Side-chain recognition between a minibinder and 2-hydroxychromene-2-carboxylate isomerase

A surface that mixes nonpolar side chains, exposed backbone and charged groups poses a problem of matching: a binder must cover the greasy parts without stranding polar groups away from water. The site considered here, on 2-hydroxychromene-2-carboxylate isomerase from Burkholderiales, is such a surface. An 86-residue minibinder meets it with its first helix, the following loop and part of its third helix. All structures and outcomes described here are computed predictions, not laboratory measurements.

Target sequence: MADHIDFYFEFSSPYGYFASTQIEALAAEFQRQVRWHPILLGPMFQATGSAPLVDVPVKGQYSLHDMKRTAKLFNIPFKQPDPFPIGTVSAARAVLYAQQKNTNQATELAKRLYHAYFSEGQNIGKAEVVLAVAEQAGLSATELQAGIAQDSIKALLKQEVNDAMARGVFGSPFMIVDDEPFWGFDRFEHIRHWLRQNG

Starting binder sequence: MSKRHNKLGLRPEDDDYELLEDDFMSMLEIASELGFLGGIKFNEDTAEAIQEFFYDVLAEADSVEQAGDLISENFFAFLEELRANQ

Structure prediction before any mutation:
Amino acid sequence: MADHIDFYFEFSSPYGYFASTQIEALAAEFQRQVRWHPILLGPMFQATGSAPLVDVPVKGQYSLHDMKRTAKLFNIPFKQPDPFPIGTVSAARAVLYAQQKNTNQATELAKRLYHAYFSEGQNIGKAEVVLAVAEQAGLSATELQAGIAQDSIKALLKQEVNDAMARGVFGSPFMIVDDEPFWGFDRFEHIRHWLRQNG
Amino acid sequence: MSKRHNKLGLRPEDDDYELLEDDFMSMLEIASELGFLGGIKFNEDTAEAIQEFFYDVLAEADSVEQAGDLISENFFAFLEELRANQ
């Protein structure tokens, strides 16, 4: 049964955060569940050579403005975090470990991690912050700390990234619906249209 | 550059090295996507400078956690330095 939307996200992506607040409501409109796939963008670009870079000086100012107006438009709590961006390997591993134990708790953890970073300014690049957020989500900090360090979880994140690349994922947020790909928070209306016709 | 000694003794095949490298490269990709790399021309000199920044962090840091902090704290200053050297 393929009654899912696959949601690929990186924790340092602001538009991934915005999508994370809306994706389950979208899926529910069509009686679908969401599979949450934490990823890292860096390994994806390293696997294909040097990272592509854009020399557009004014784009950064646009992005800062657009993040604020997008959050306002959708009534999403948002404060530009500092530092930004950050590394998110520990956060990603935490979600993958939690998924092995309880998928609903893992989804709650992912949502809380995003909120902690983009709404509360907590640096989820630090393992101690990830563990504190996990306790608020009802997970054992001691168990999670050990889980993040497991070789099997490290390998699982690498596998998740490789599997995402094999499906054509190249950015965050990225959604796959019945093998149809959609990149970006601004594609949610495209997903609705697709599902009305094909879902 | 993978043969360079660092204070933590990390080698490219070590999990902590990969963690720090993946984090740093992911930060560069997020910055690129959002337009924060504007004004930087990416060539062999820039690629070397990016790699040297990473190795300098590994040479300075007293712990893996401190290495991550140094990358995060110095990220935008490093980008400004790249820009100034164009």

Every mutation is in the binder, and each mutant is compared with the parent, the best design up to that point.

1. I30→N alters a first-helix residue that nestles against target S12, S13, L41 and P85. Due to this mutation, the predicted interaction is undermined. Asparagine hydrogen-bonds to target E10 and keeps S12 and P85, but lets go of S13 and L41. The new bond probably cannot repay the lost packing and the cost of burying an amide.

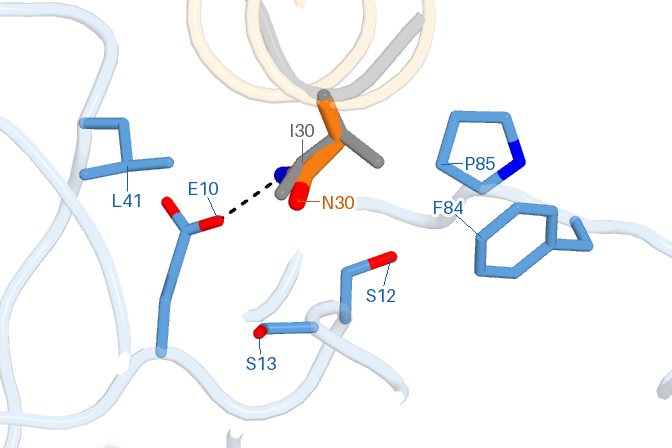
I30→N beside target E10, S12, L41 and P85, with the old side chain gray, the new one orange and target residues blue. In every panel, a dashed line is a polar contact in that particular model; the discussion ignores those that don't recur across predictions.

2. E29→Y replaces a first-helix glutamate lying against target L41 and F45. The mutation has essentially no effect on predicted binding. Tyrosine keeps both contacts and adds a hydrogen bond to the backbone of target F170, which may merely replace a bond to water.

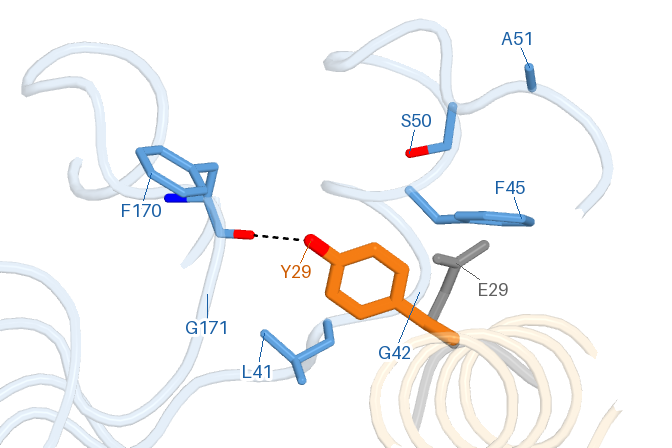
E29→Y near target L41, F45 and F170.

3. E29→I offers the same target pair, L41 and F45, a branched hydrocarbon. If this mutation were made, binding would probably be little changed. Isoleucine touches both, and target G42 as well. The patch appears content with carbon from quite different side chains, and the parent keeps E29.

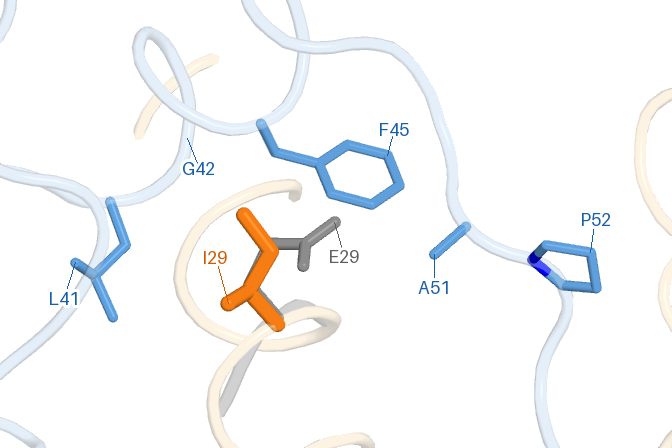
E29→I near target L41, G42 and F45.

4. L34→K changes a leucine at the end of the first helix, enclosed by target P14, Y15, S63, M67 and F84. Computed against the parent, the outcome is negative for binding. Lysine retains S63 and F84, including a hydrogen bond from its backbone to S63, but loses P14, Y15 and M67. A charged amine is probably unwelcome in this largely nonpolar pocket.

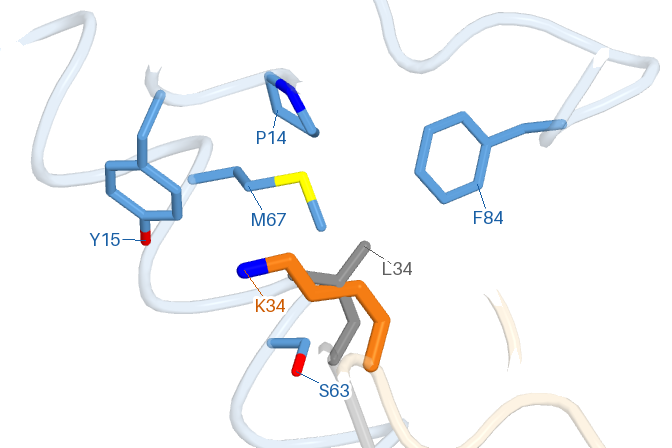
L34→K among target P14, Y15, S63, M67 and F84.

5. G35→L adds a side chain to a loop glycine whose backbone hydrogen-bonds to that of target G60. With this mutation, the predicted strength of the interaction is undisturbed. Leucine reaches target L64 and F84, while the G60 bond disappears and binder L34 loses packing against target S63 and F84. Gains and losses plausibly cancel, and glycine stays.

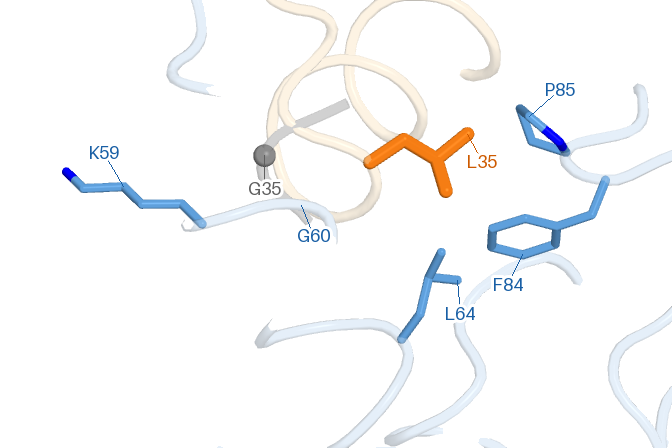
G35→L near target G60, L64 and F84.

6. M27→W enlarges a first-helix residue resting on target P85 and I86. The mutation greatly weakens predicted binding. Tryptophan keeps those contacts, adds target G87 and hydrogen-bonds to the I86 backbone, but binder I30 loses touch with target P85. The rigid ring may wedge the helix away from its best fit.

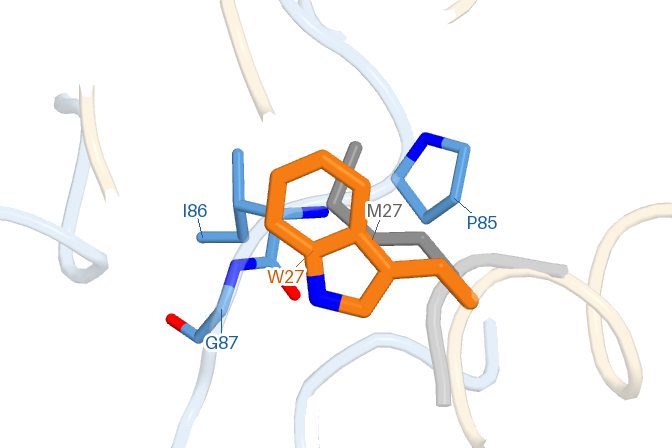
M27→W beside target P85, I86 and G87.

7. D23→E lengthens a first-helix acid that touches target G87 and V89 and hydrogen-bonds to the backbone of T88 and V89. If this mutation were made, binding would probably be improved, and the mutant becomes the parent. The contacts are unchanged and do not explain the gain. Perhaps the extra methylene lets the carboxylate reach the backbone with less strain.

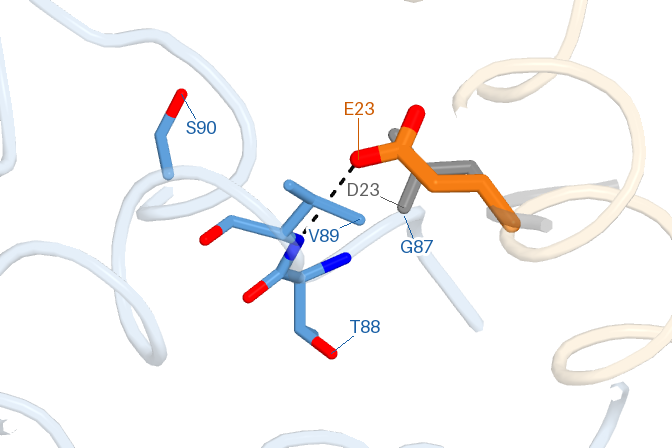
D23→E beside target G87, T88 and V89.

8. F42→D exchanges a loop phenylalanine, which touches target P52 in this parent, for a small acid. The computed comparison is positive for binding, and D42 is carried forward. Aspartate lies against target L53 instead. That shift explains little, though the loop may settle more easily without a bulky ring.

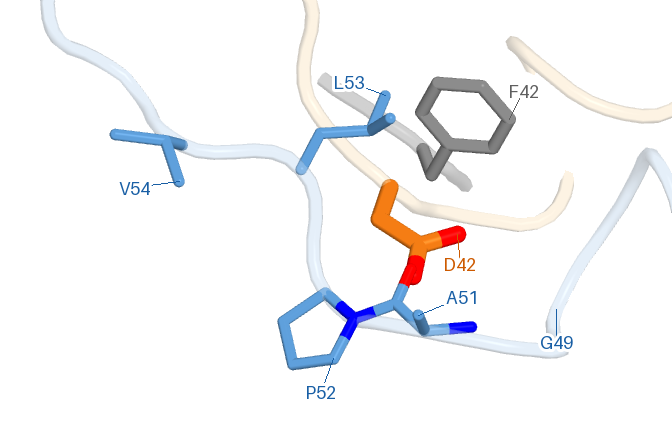
F42→D near target P52 and L53.

9. L34→H puts an imidazole where leucine meets target P14, Y15, S63, M67 and F84. Due to this mutation, the modelled interaction is severely undermined. Histidine keeps P14, Y15 and M67 and hydrogen-bonds to S63, but loses F84, while binder G35 and F36 part from target G60. A flat, polar ring probably fits the pocket poorly and unsettles the adjoining loop.

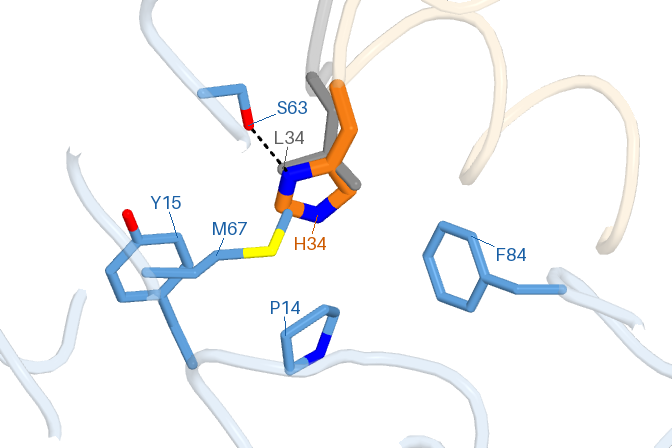
L34→H among target P14, Y15, S63, M67 and F84.

10. F75→Y adds a hydroxyl to a third-helix ring that leans on target P85. The mutation weakens predicted binding. Tyrosine still touches P85, so the contacts offer no explanation. One possibility is that the hydroxyl loses water without finding a partner.

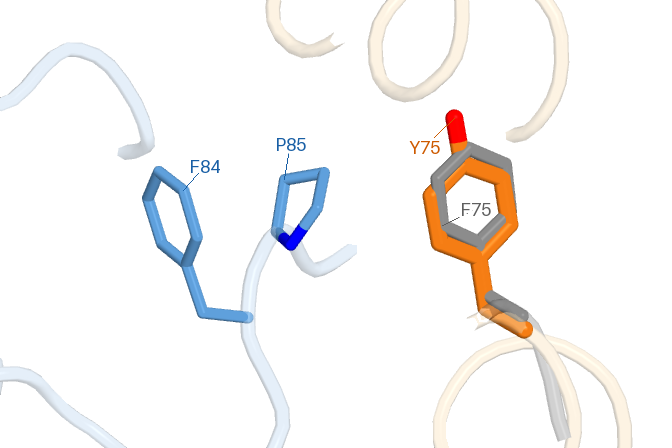
F75→Y beside target F84 and P85.

11. F36→M substitutes a flexible chain for a loop ring that contacts target G60, L64 and F84. If this mutation were made, binding would probably stay about the same. Methionine touches target F84 and P85, and binder G35 loses its bond to G60. New links may compensate, among them a salt bridge from binder E73 to target K126. The parent keeps F36.

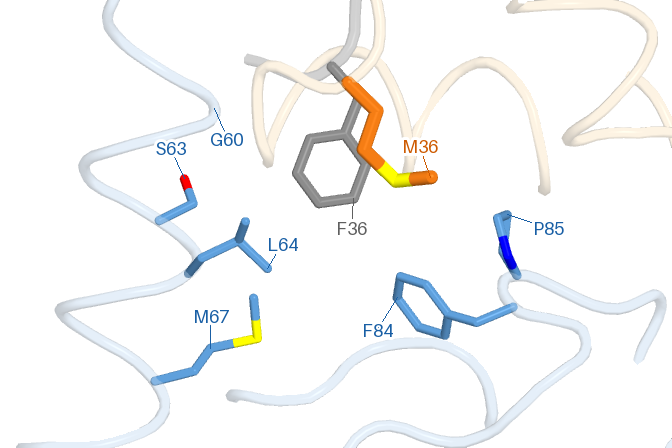
F36→M near target G60, L64, F84 and P85.

12. E73→W replaces a third-helix glutamate that only grazes target P83. Computed against the parent, the outcome is strongly negative for binding. The mutant cannot be placed reliably on the target, so its contacts are unknown. Crowding by the indole or loss of the charge could be responsible, but both are conjecture.

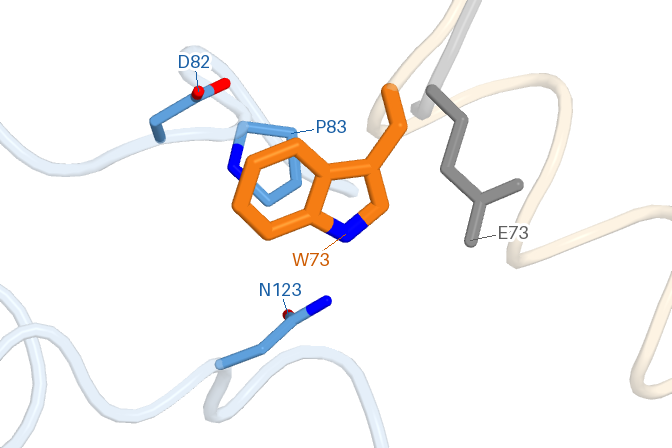
E73→W, laid onto the parent's pose, near target D82, P83 and N123.

13. I30→F introduces a ring where the parent's isoleucine meets target E10, S12, S13, L41 and P85. Owing to this mutation, the predicted interaction is much weaker. Phenylalanine touches the same residues, but binder L34 loses target Y15. Since asparagine also fares poorly here, the site seems to select for size and shape as well as nonpolar character.

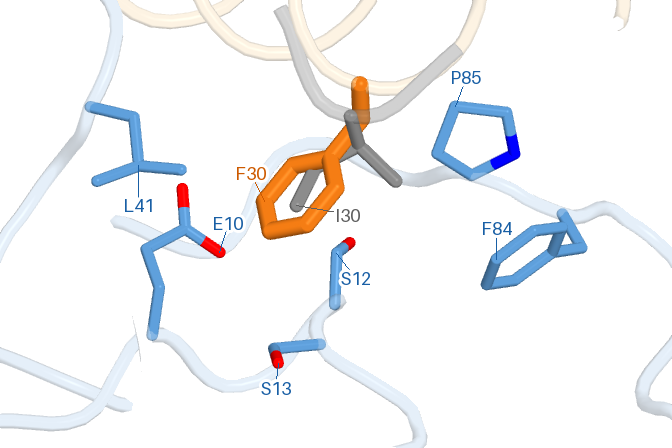
I30→F among target E10, S12, S13, L41 and P85.

14. D42→M removes the charge from the loop residue next to target L53. The mutation has no appreciable effect on predicted binding. Methionine makes no lasting contact with the target, which suggests that neither the charge nor the L53 contact matters much.

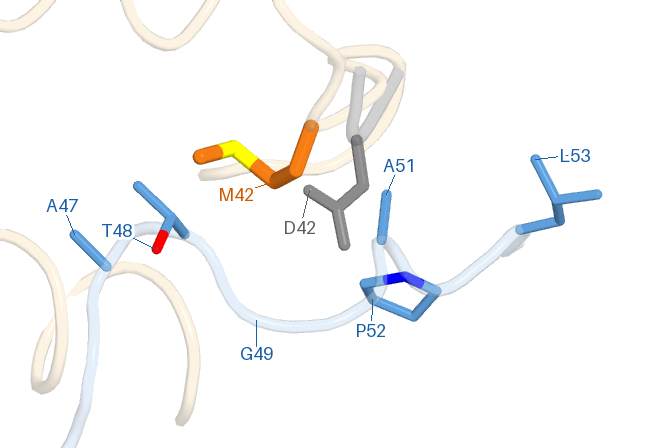
D42→M near target A51, P52 and L53.

15. E23→Y replaces the glutamate that touches target G87 and V89 and bonds to the backbone of T88 and V89. If this mutation were made, binding would probably be badly compromised. Tyrosine retains only the G87 contact. Backbone amides suit a compact carboxylate acceptor, and a bulky phenol apparently cannot take its place.

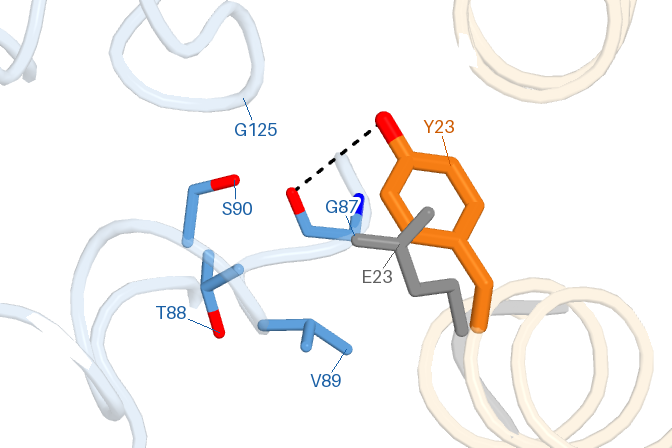
E23→Y beside target G87, T88 and V89.

16. D42→N converts the acid beside target L53 to its amide. The computed comparison is flat for binding, and D42 stays. Asparagine keeps L53 and hydrogen-bonds to the backbone of target A51, while binder M25 loses target Q46. With aspartate, methionine and asparagine comparable, the earlier gain here probably comes from removing phenylalanine.

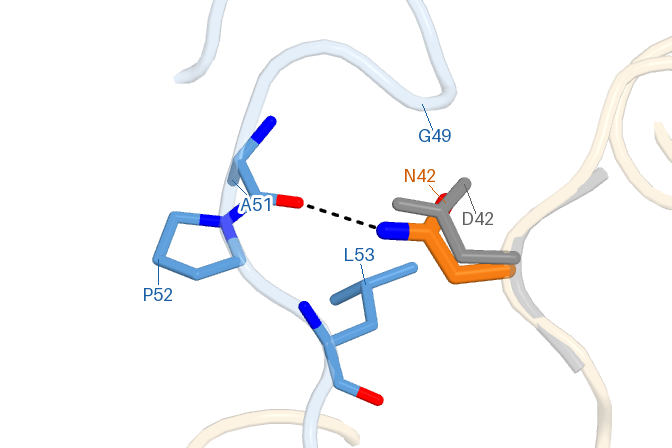
D42→N near target A51, P52 and L53.

17. L34→S shortens the leucine held by target P14, Y15, S63, M67 and F84. Due to this mutation, the predicted interaction is greatly undermined. Serine reaches only F84, and binder G35 and F36 lose target G60. Like lysine and histidine, it seems unable to supply leucine's nonpolar fit, in this case leaving much of the pocket unfilled.

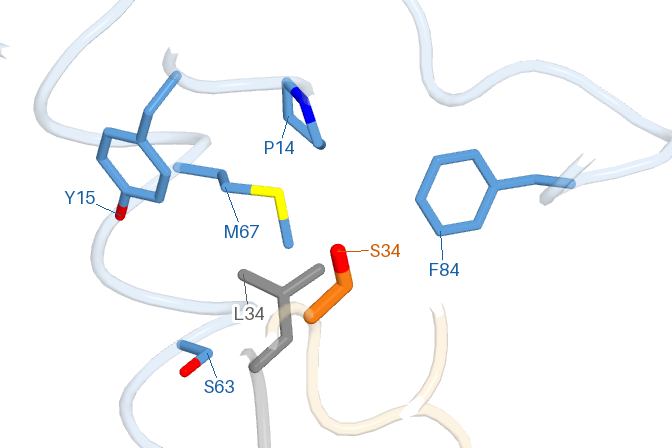
L34→S among target P14, Y15, S63, M67 and F84.

18. L19→D places an acid early in the first helix, where leucine rests on target V89. The mutation improves predicted binding and is retained. Aspartate keeps V89 and forms a salt bridge with target R93. Bridges also appear from binder D15 to target K154 and from binder D69 to target K126. Pairing with the nearby arginine is likely worth more than leucine's extra hydrocarbon.

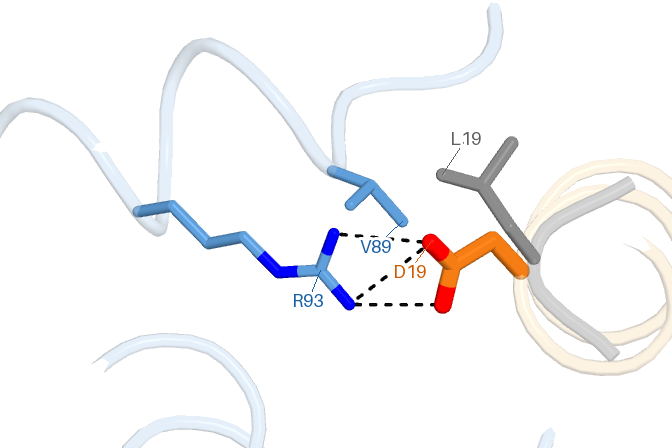
L19→D beside target V89 and R93.

The best design of the series combines L19→D, D23→E and F42→D. It ranks far above the start in predicted binding, and its interface is modelled with confidence.

Final binder sequence: MSKRHNKLGLRPEDDDYEDLEDEFMSMLEIASELGFLGGIKDNEDTAEAIQEFFYDVLAEADSVEQAGDLISENFFAFLEELRANQ

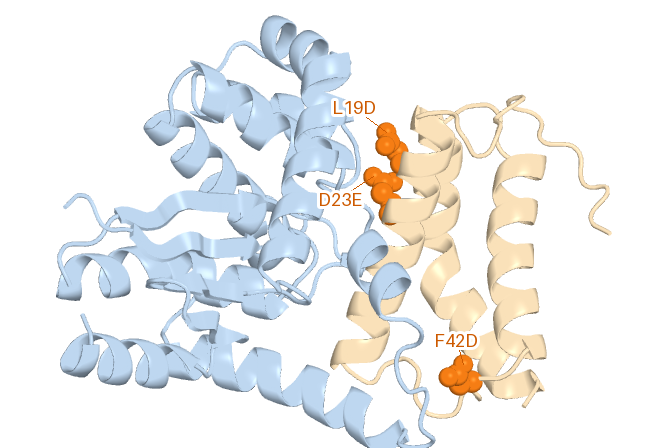
The final complex, with the target pale blue, the binder pale orange and side chains that differ from the start as orange spheres.

The predictions favor a binder whose first helix presents closely fitted nonpolar side chains: M27 on target P85 and I86, I30 between target L41 and P85, and L34 in the pocket lined by target P14, Y15, M67 and F84. Binder F75 supports them from the third helix. Beside this core, acids are favored where they have definite partners, with glutamate at binder position 23 for the target backbone around V89 and aspartate at 19 for target R93.

Binder positions 29, 35 and 36 tolerate the replacements tried, and 42 does better with aspartate, or the comparable asparagine and methionine, than with phenylalanine. The predictions disfavor polar residues at 30 and 34, a hydroxyl on the ring at 75, and the aromatic side chains tried at 23, 27, 30 and 73. An added hydrogen bond is no guarantee of a predicted gain on this target, least of all when it disturbs the nonpolar fit.